The target is small ribosomal subunit protein bS20 from Planctomycetota: MPNTSAAKKYLRQSSARRIRNRAQRSELRTTVRGFLNLMDESPSREEADKRLSQVAKALDQAAAKNLIHSNTASRTKSRLAKLKKKTCA

The starting design is a 67-residue minibinder: EPRFLRLLRRHLRRIDGDPDDLFDAALTVADEDDGDDGVDLMAAVAGNPSISSPDDVVAAAERIAAQ

Modelled complex:
Amino acid sequence: MPNTSAAKKYLRQSSARRIRNRAQRSELRTTVRGFLNLMDESPSREEADKRLSQVAKALDQAAAKNLIHSNTASRTKSRLAKLKKKTCA
Amino acid sequence: EPRFLRLLRRHLRRIDGDPDDLFDAALTVADEDDGDDGVDLMAAVAGNPSISSPDDVVAAAERIAAQ
Repeated sequence: MPNTSAAKKYLRQSSARRIRNRAQRSELRTTVRGFLNLMDESPSREEADKRLSQVAKALDQAAAKNLIHSNTASRTKSRLAKLKKKTCA
Repeated sequence: EPRFLRLLRRHLRRIDGDPDDLFDAALTVADEDDGDDGVDLMAAVAGNPSISSPDDVVAAAERIAAQ
């Protein structure tokens, strides 16, 4: 049975981490949505490439902060790149 | 039922239609699932405003899993 002091510290840290993580995930959601909205507008290849680089950076930063696993970042980048290629063929 | 869908239903049990909570659930499943279905769901939730309830997320996930 964990002692009460350690449990209280964990709960405080978990709550702060949860609030911070939620805001960071909301930012990631907005970034991904912006890319998907752009793809629906039939962008130029250069515009699509630039936006994909921005989304990839956001995904890599999220993985570096342990917000998501690096595998998730890699798979998301791959799926979005495939969509860009299909859109901008 | 695929494991992907069981995980998703577990993460959605206490979530209403808040878009950030729906996205968070989908992203969490993407982290736990080693396939592409979780990533596809996360993208669908992010990009489709018609997905506005837990039932909508499950329906999207079922369509993705059936492919």

The site is largely helical and rich in arginine. Acidic side chains in and just before the binder's second helix face target R22, R25 and R29, while those of its third helix face R79. Between these charged ends, binder F23, L27, V39, M42 and A46 cover a surface that includes target L28, V32, I68 and T76.

Structures and outcomes alike are computed, with each effect reflecting a predicted interface rather than a measurement. Each variant is built on, and compared with, the best design so far, called the reference. Mutations are always in the binder, and the residues they contact are the target's.

Variant 1 combines D18R, D36E and D40E. D18 forms a salt bridge with R22, and the other two aspartates pair with R79. The modelled interface is essentially unchanged, so the reference stays. E40 keeps its bridge, but R18 finds no steady partner and E36 only grazes R75, while binder D34 gains a hydrogen bond to N71. The bridges from positions 18 and 36 seem dispensable here.

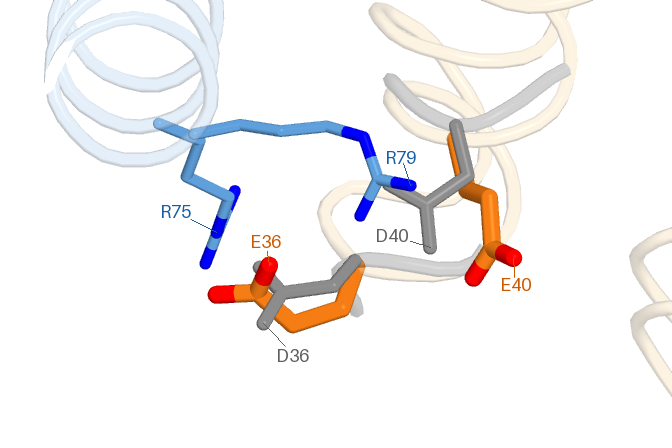
D36E and D40E beside target R75 and R79, with old side chains gray, new ones orange and target residues blue. Each close-up shows one of several predicted models, with close polar atoms joined by dashes; the discussion ignores those that don't recur across predictions.

Variant 2 makes D18W, D21F and V39S, replacing two partners of R22 and a valine lying against R75, T76 and R79. The modelled interface deteriorates sharply. The binder cannot be placed reliably, so lost charge pairing and packing are only plausible causes.

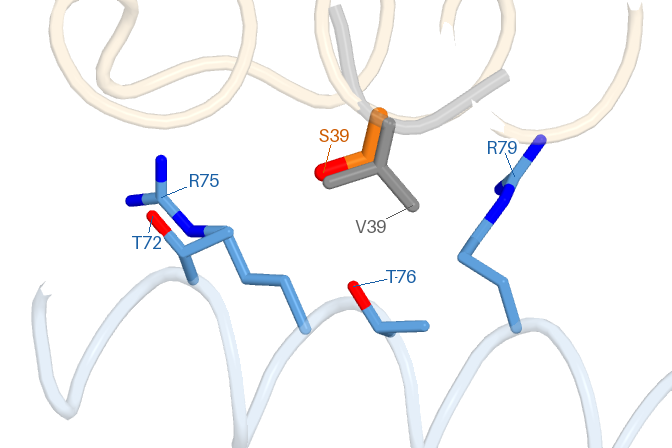
V39S overlaid on the reference pose, near target T72, R75, T76 and R79.

In variant 3, D18I, L27V and D34Y alter the bridge to R22, a leucine resting on R25 and I68, and a loop residue whose backbone bonds to R75. A large deterioration follows, with no dependable pose. Valine may be too short to reach the leucine's partners, although the mutations cannot be separated.

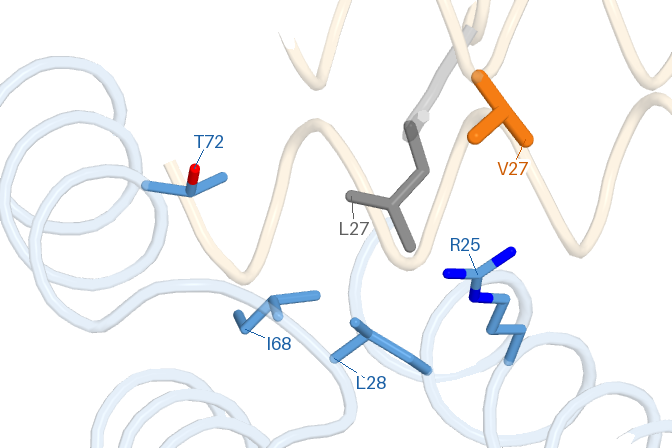
L27V overlaid on the reference pose, with target R25, L28, I68 and T72.

Variant 4 carries A30V, D31E and D34E. A30 brushes T72, and D34 makes its backbone bond to R75. D31 sits against I68 and H69, hydrogen-bonding to T72 and the H69 backbone. The modelled interface deteriorates. V30 gains contact with T72 and R75, and E34 keeps its bond, but E31 loses I68 and T72. The extra methylene probably fits poorly beside this target loop.

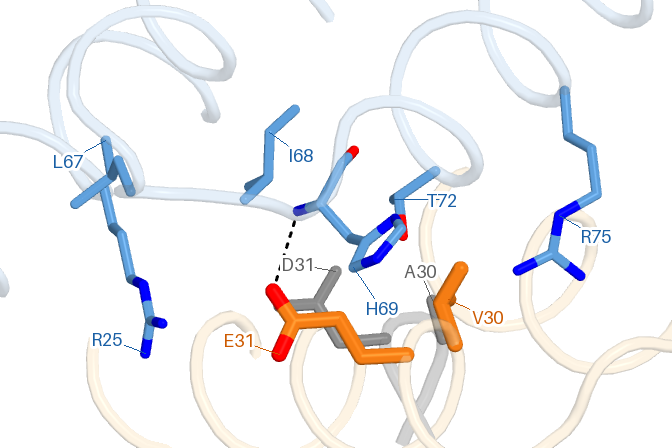
D31E and A30V with target I68, H69, T72 and R75.

Variant 5 introduces D24L, D31L and D33R. D24 pairs with R25, D31 holds the target loop, and D33 has no steady partner. Here the modelled interface deteriorates severely, and the pose becomes uncertain. Leucine side chains can supply neither salt bridges nor hydrogen bonds, which may account for it.

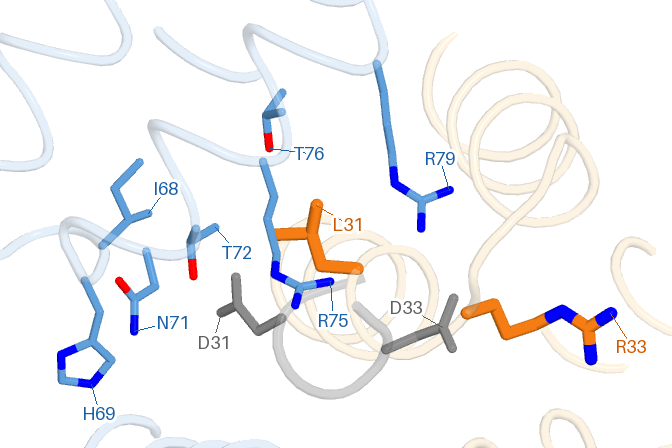
D31L and D33R near target I68, H69, T72 and R75.

With D18E, D21Q and A46Q, variant 6 changes both partners of R22 and the alanine touching V32. The result is a steep deterioration, without a trustworthy pose. Neutralizing position 21 or crowding V32 could each be responsible.

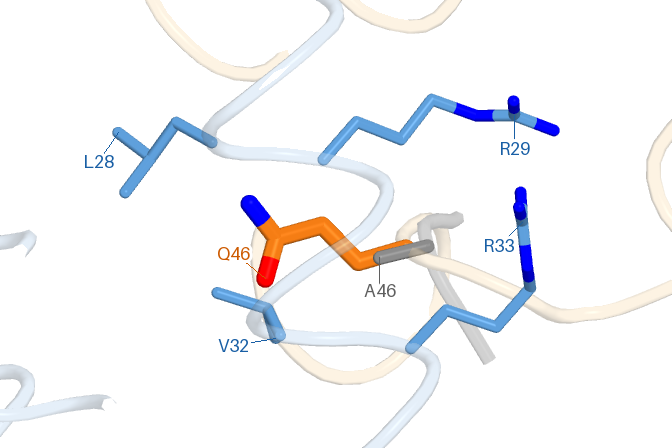
A46Q overlaid on the reference pose, near target L28, R29, V32 and R33.

Variant 7 brings L5I, D31N and D34P. L5 makes no steady contact, D31 engages I68, H69 and T72, and the D34 backbone bonds to R75. The modelled interface improves, and all three mutations enter the reference. N31 keeps the aspartate's contacts and adds a hydrogen bond from its own backbone to H69, while P34 only skims R75 and I5 remains unengaged. An amide of the same length, able to donate as well as accept, may suit the target loop, and proline may stiffen the binder's loop. Neither effect is isolated.

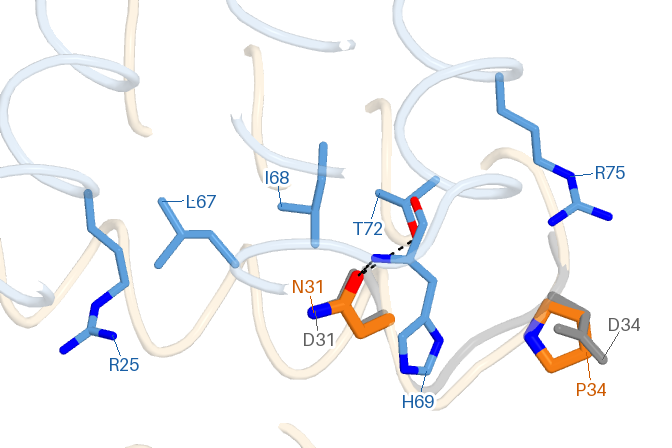
D31N and D34P with target L67, I68, H69, T72 and R75.

Variant 8 applies D24L, D40E and A46G to residues contacting R25, R79 and V32, respectively. The modelled interface deteriorates greatly, leaving no reliable pose. Since D40E is tolerated in variant 1, suspicion falls on the missing R25 bridge or on glycine, which removes a methyl group and tends to destabilize helices.

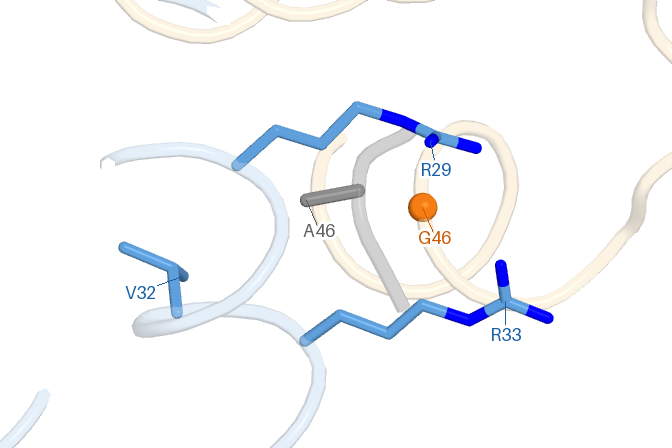
A46G beside target R29, V32 and R33.

Variant 9 has D18E, D24S and L27F, where the old residues bridge to R22, bridge to R25 and lean on I68. The deterioration is large. F27 reaches both R25 and I68, but both salt bridges vanish and binder D20 lets go of S26. Aromatic packing apparently cannot make up for the polar losses.

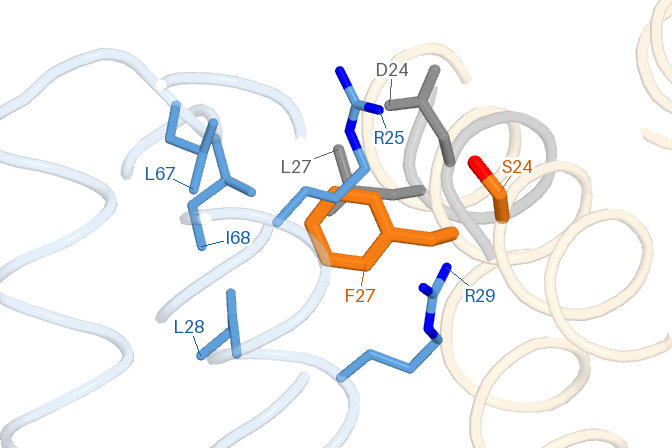
L27F and D24S with target R25, L28, R29 and I68.

Variant 10 is the single mutation A43I, at a third-helix alanine that scarcely reaches L36. The modelled interface improves greatly, making this the reference. I43 nestles among L36, T76, R79 and L80, although binder V39 gives up R79. The larger hydrophobic side chain most likely fills a space that alanine leaves empty.

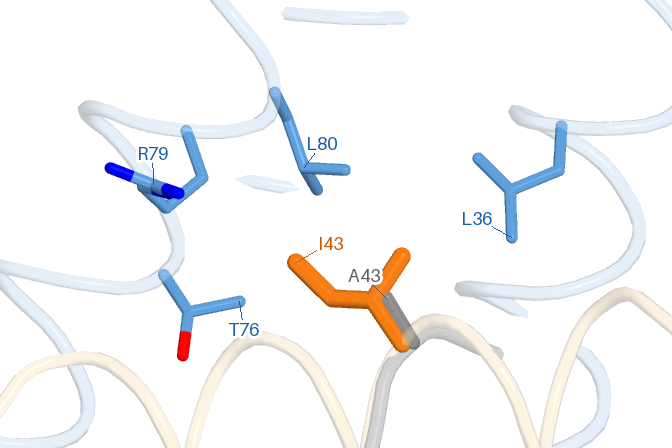
A43I among target L36, T76, R79 and L80.

In variant 11, D24Y, V39Q and A46F replace the partner of R25, the valine against R75 and T76, and the alanine on V32. The modelled interface deteriorates badly. With no credible pose to inspect, lost charge and excess bulk remain guesses.

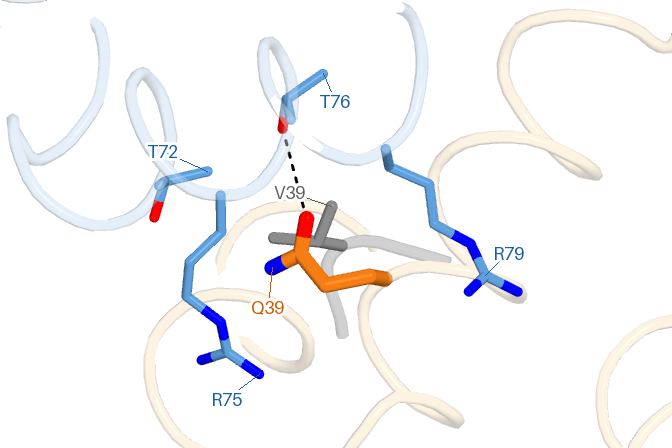
V39Q near target T72, R75, T76 and R79.

Variant 12 combines D20E, N31T and D36E. D20 bonds to S26 and pairs with R29, N31 engages L67 through H69 and T72, and D36 now bridges R75 and R79. Conservative as these mutations look, the modelled interface deteriorates sharply. E20 loses R29, E36 disengages, and T31 retains H69 and T72 without bonding to the loop backbone. Binder F23 and I43 also shed contacts. Side-chain geometry seems to matter as well as charge.

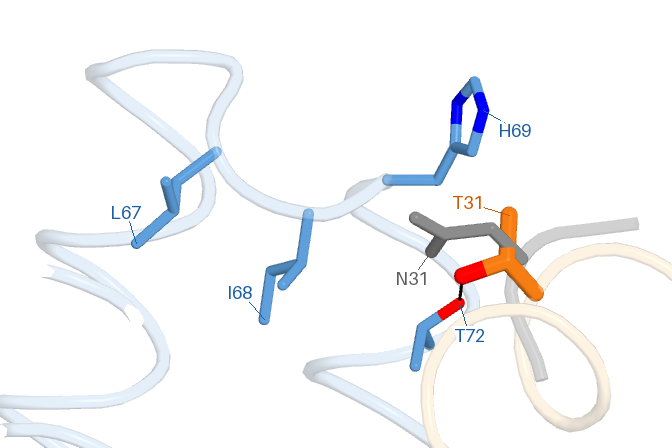
N31T beside target L67, I68, H69 and T72.

Variant 13 makes D21W, A46W and G47L. D21 pairs with R22, A46 touches V32, and G47 lies just within reach of R33 and L36. A severe deterioration results. W46 and L47 spread over target L28, R29, V32, R33 and L36, but W21 has no partner, and binder D20, F23 and D24 lose packing. The added bulk may unseat the second helix.

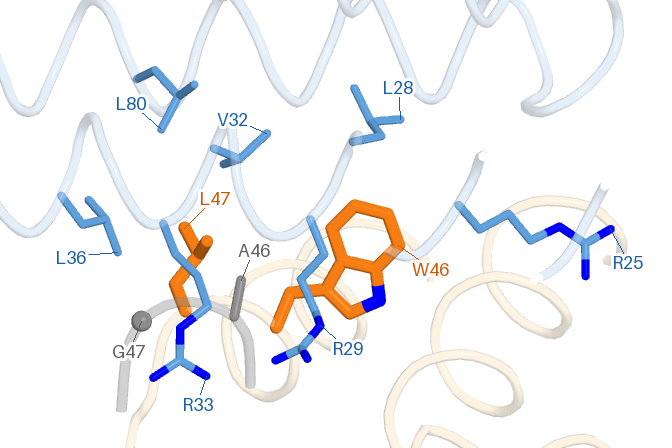
A46W and G47L with target L28, R29, V32, R33 and L36.

Variant 14 carries P19D, A30T and M42H. P19 grazes R29, the A30 backbone bonds to T72, and M42 rests on T76. The modelled interface deteriorates substantially. The contacts explain this poorly: D19 gains a bridge to R29 and H42 a hydrogen bond to T76, though T30 trades its bond for packing and binder F23 leaves target L28.

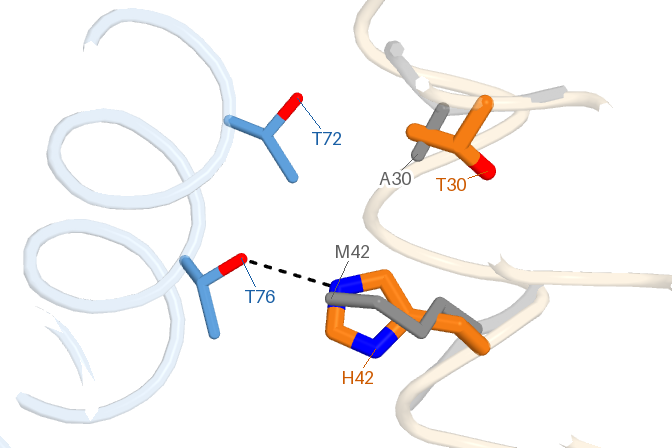
M42H and A30T beside target T72 and T76.

Variant 15 introduces E1P, D18R and T28A. Of the old residues, only D18 has a steady partner in the reference, R22. The modelled interface holds about level, and the mutations are not kept. R18 puts a like charge near R22, and binder D20 and F23 lose some contact, so position 18 again appears to contribute little.

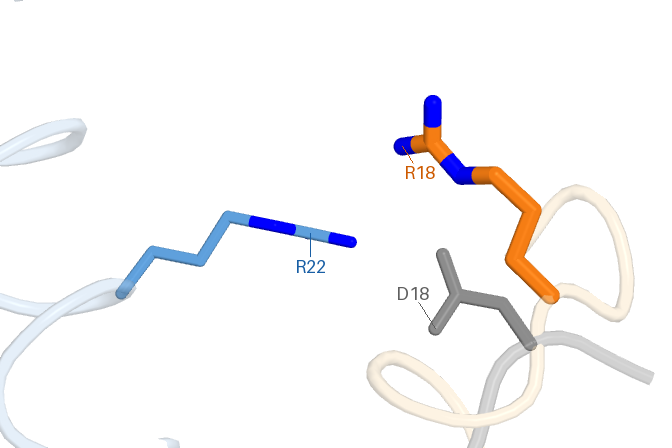
D18R beside target R22.

Variant 16 is V39M alone, at the valine lying on R75 and T76. There is no appreciable change, and the reference stands. Methionine extends to R79 while binder I43 loses L80, so gain and loss may cancel.

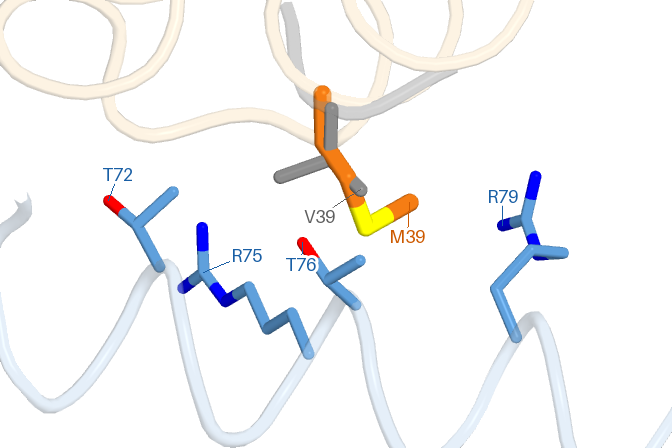
V39M near target T72, R75, T76 and R79.

In variant 17, D20P, F23W and V39E alter the partner of S26 and R29, the ring against L28 and R29, and that same valine. The modelled interface deteriorates steeply. E39 bridges R75 and R79 but leaves T76, and W23 adds R25. Meanwhile P20 loses both partners and binder N31 loses hydrogen bonds to the target loop, which probably outweighs the gains.

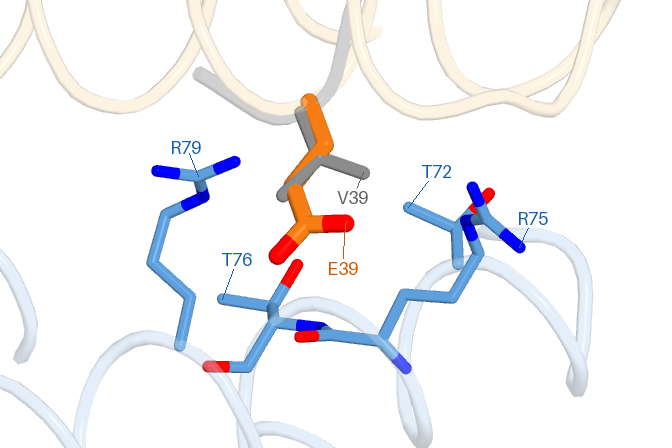
V39E with target T72, R75, T76 and R79.

Variant 18 brings T28A, G38P and V39T. T28 and G38 lack steady contacts, while V39 meets R75 and T76. The modelled interface improves, and the reference takes all three. T39 keeps the valine's partners, and A28 and P38 remain unengaged. Elsewhere, binder D24 gains a bridge to R22 and M42 reaches T72. The benefit may be indirect, perhaps from proline settling the start of the third helix, but no single mutation can be credited.

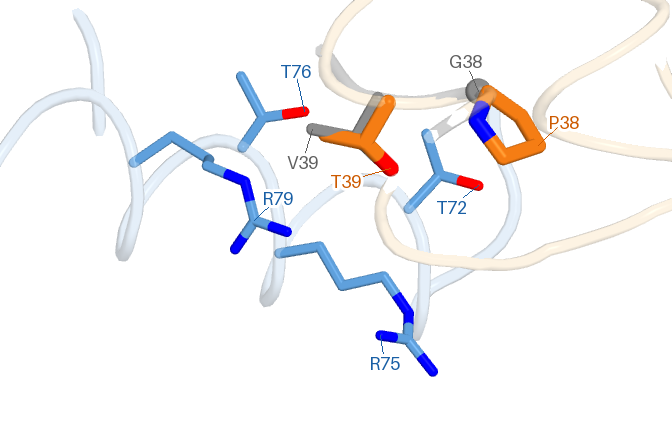
V39T and G38P near target T72, R75, T76 and R79.

Variant 19 applies L27R, N31V and D36M to the leucine on R25 and I68, the asparagine at the target loop, and the aspartate bridging R75 and R79. The modelled interface deteriorates drastically, and no reliable pose emerges. Lost polar contacts and a positive charge beside R25 are plausible causes.

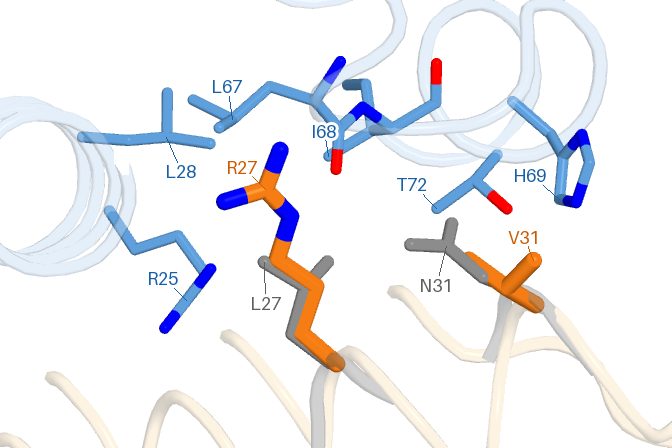
L27R and N31V overlaid on the reference pose, with target R25, L67, I68, H69 and T72.

The best design is variant 18, whose modelled interface is confidently predicted and greatly improved over the start. It carries L5I, T28A, D31N, D34P, G38P, V39T and A43I: EPRFIRLLRRHLRRIDGDPDDLFDAALAVANEDPGDDPTDLMIAVAGNPSISSPDDVVAAAERIAAQ

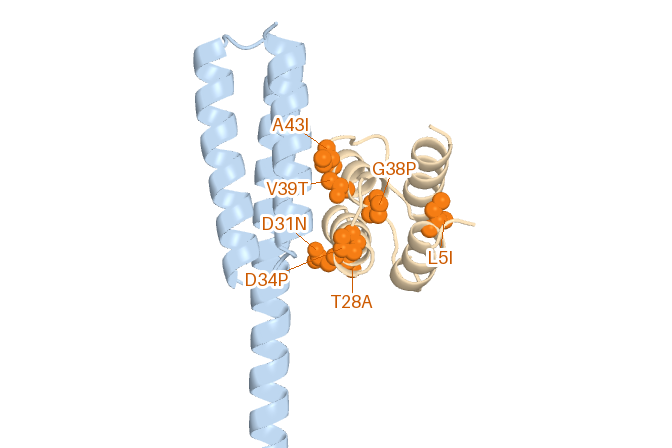
The final complex, with the target pale blue, the binder pale orange and side chains that differ from the start as orange spheres.

Against this target, the predictions favor a fitted hydrophobic patch flanked by short acidic side chains. The clearest preference is for isoleucine at binder position 43, among target L36, T76, R79 and L80. Binder F23, L27, M42 and a small A46 complete the packing, with threonine, valine or methionine accepted at 39. Aspartates at binder positions 20, 21 and 24 meet target R22, R25 and R29, while those at 36 and 40 serve the end formed by R75 and R79 and can tolerate lengthening. Position 18 seems permissive. At 31, the predictions favor asparagine, hydrogen-bonded to the target's loop backbone and T72, and prolines at 34 and 38 accompany gains.

They disfavor replacing the aspartates at 20, 21 or 24, exchanging L27 or A46, and putting a longer, beta-branched or nonpolar residue at 31, although these warnings all come from combined mutations. New contacts, even salt bridges, do not appear to help when they cost the binder its hold on the arginines facing its second helix or on the target loop.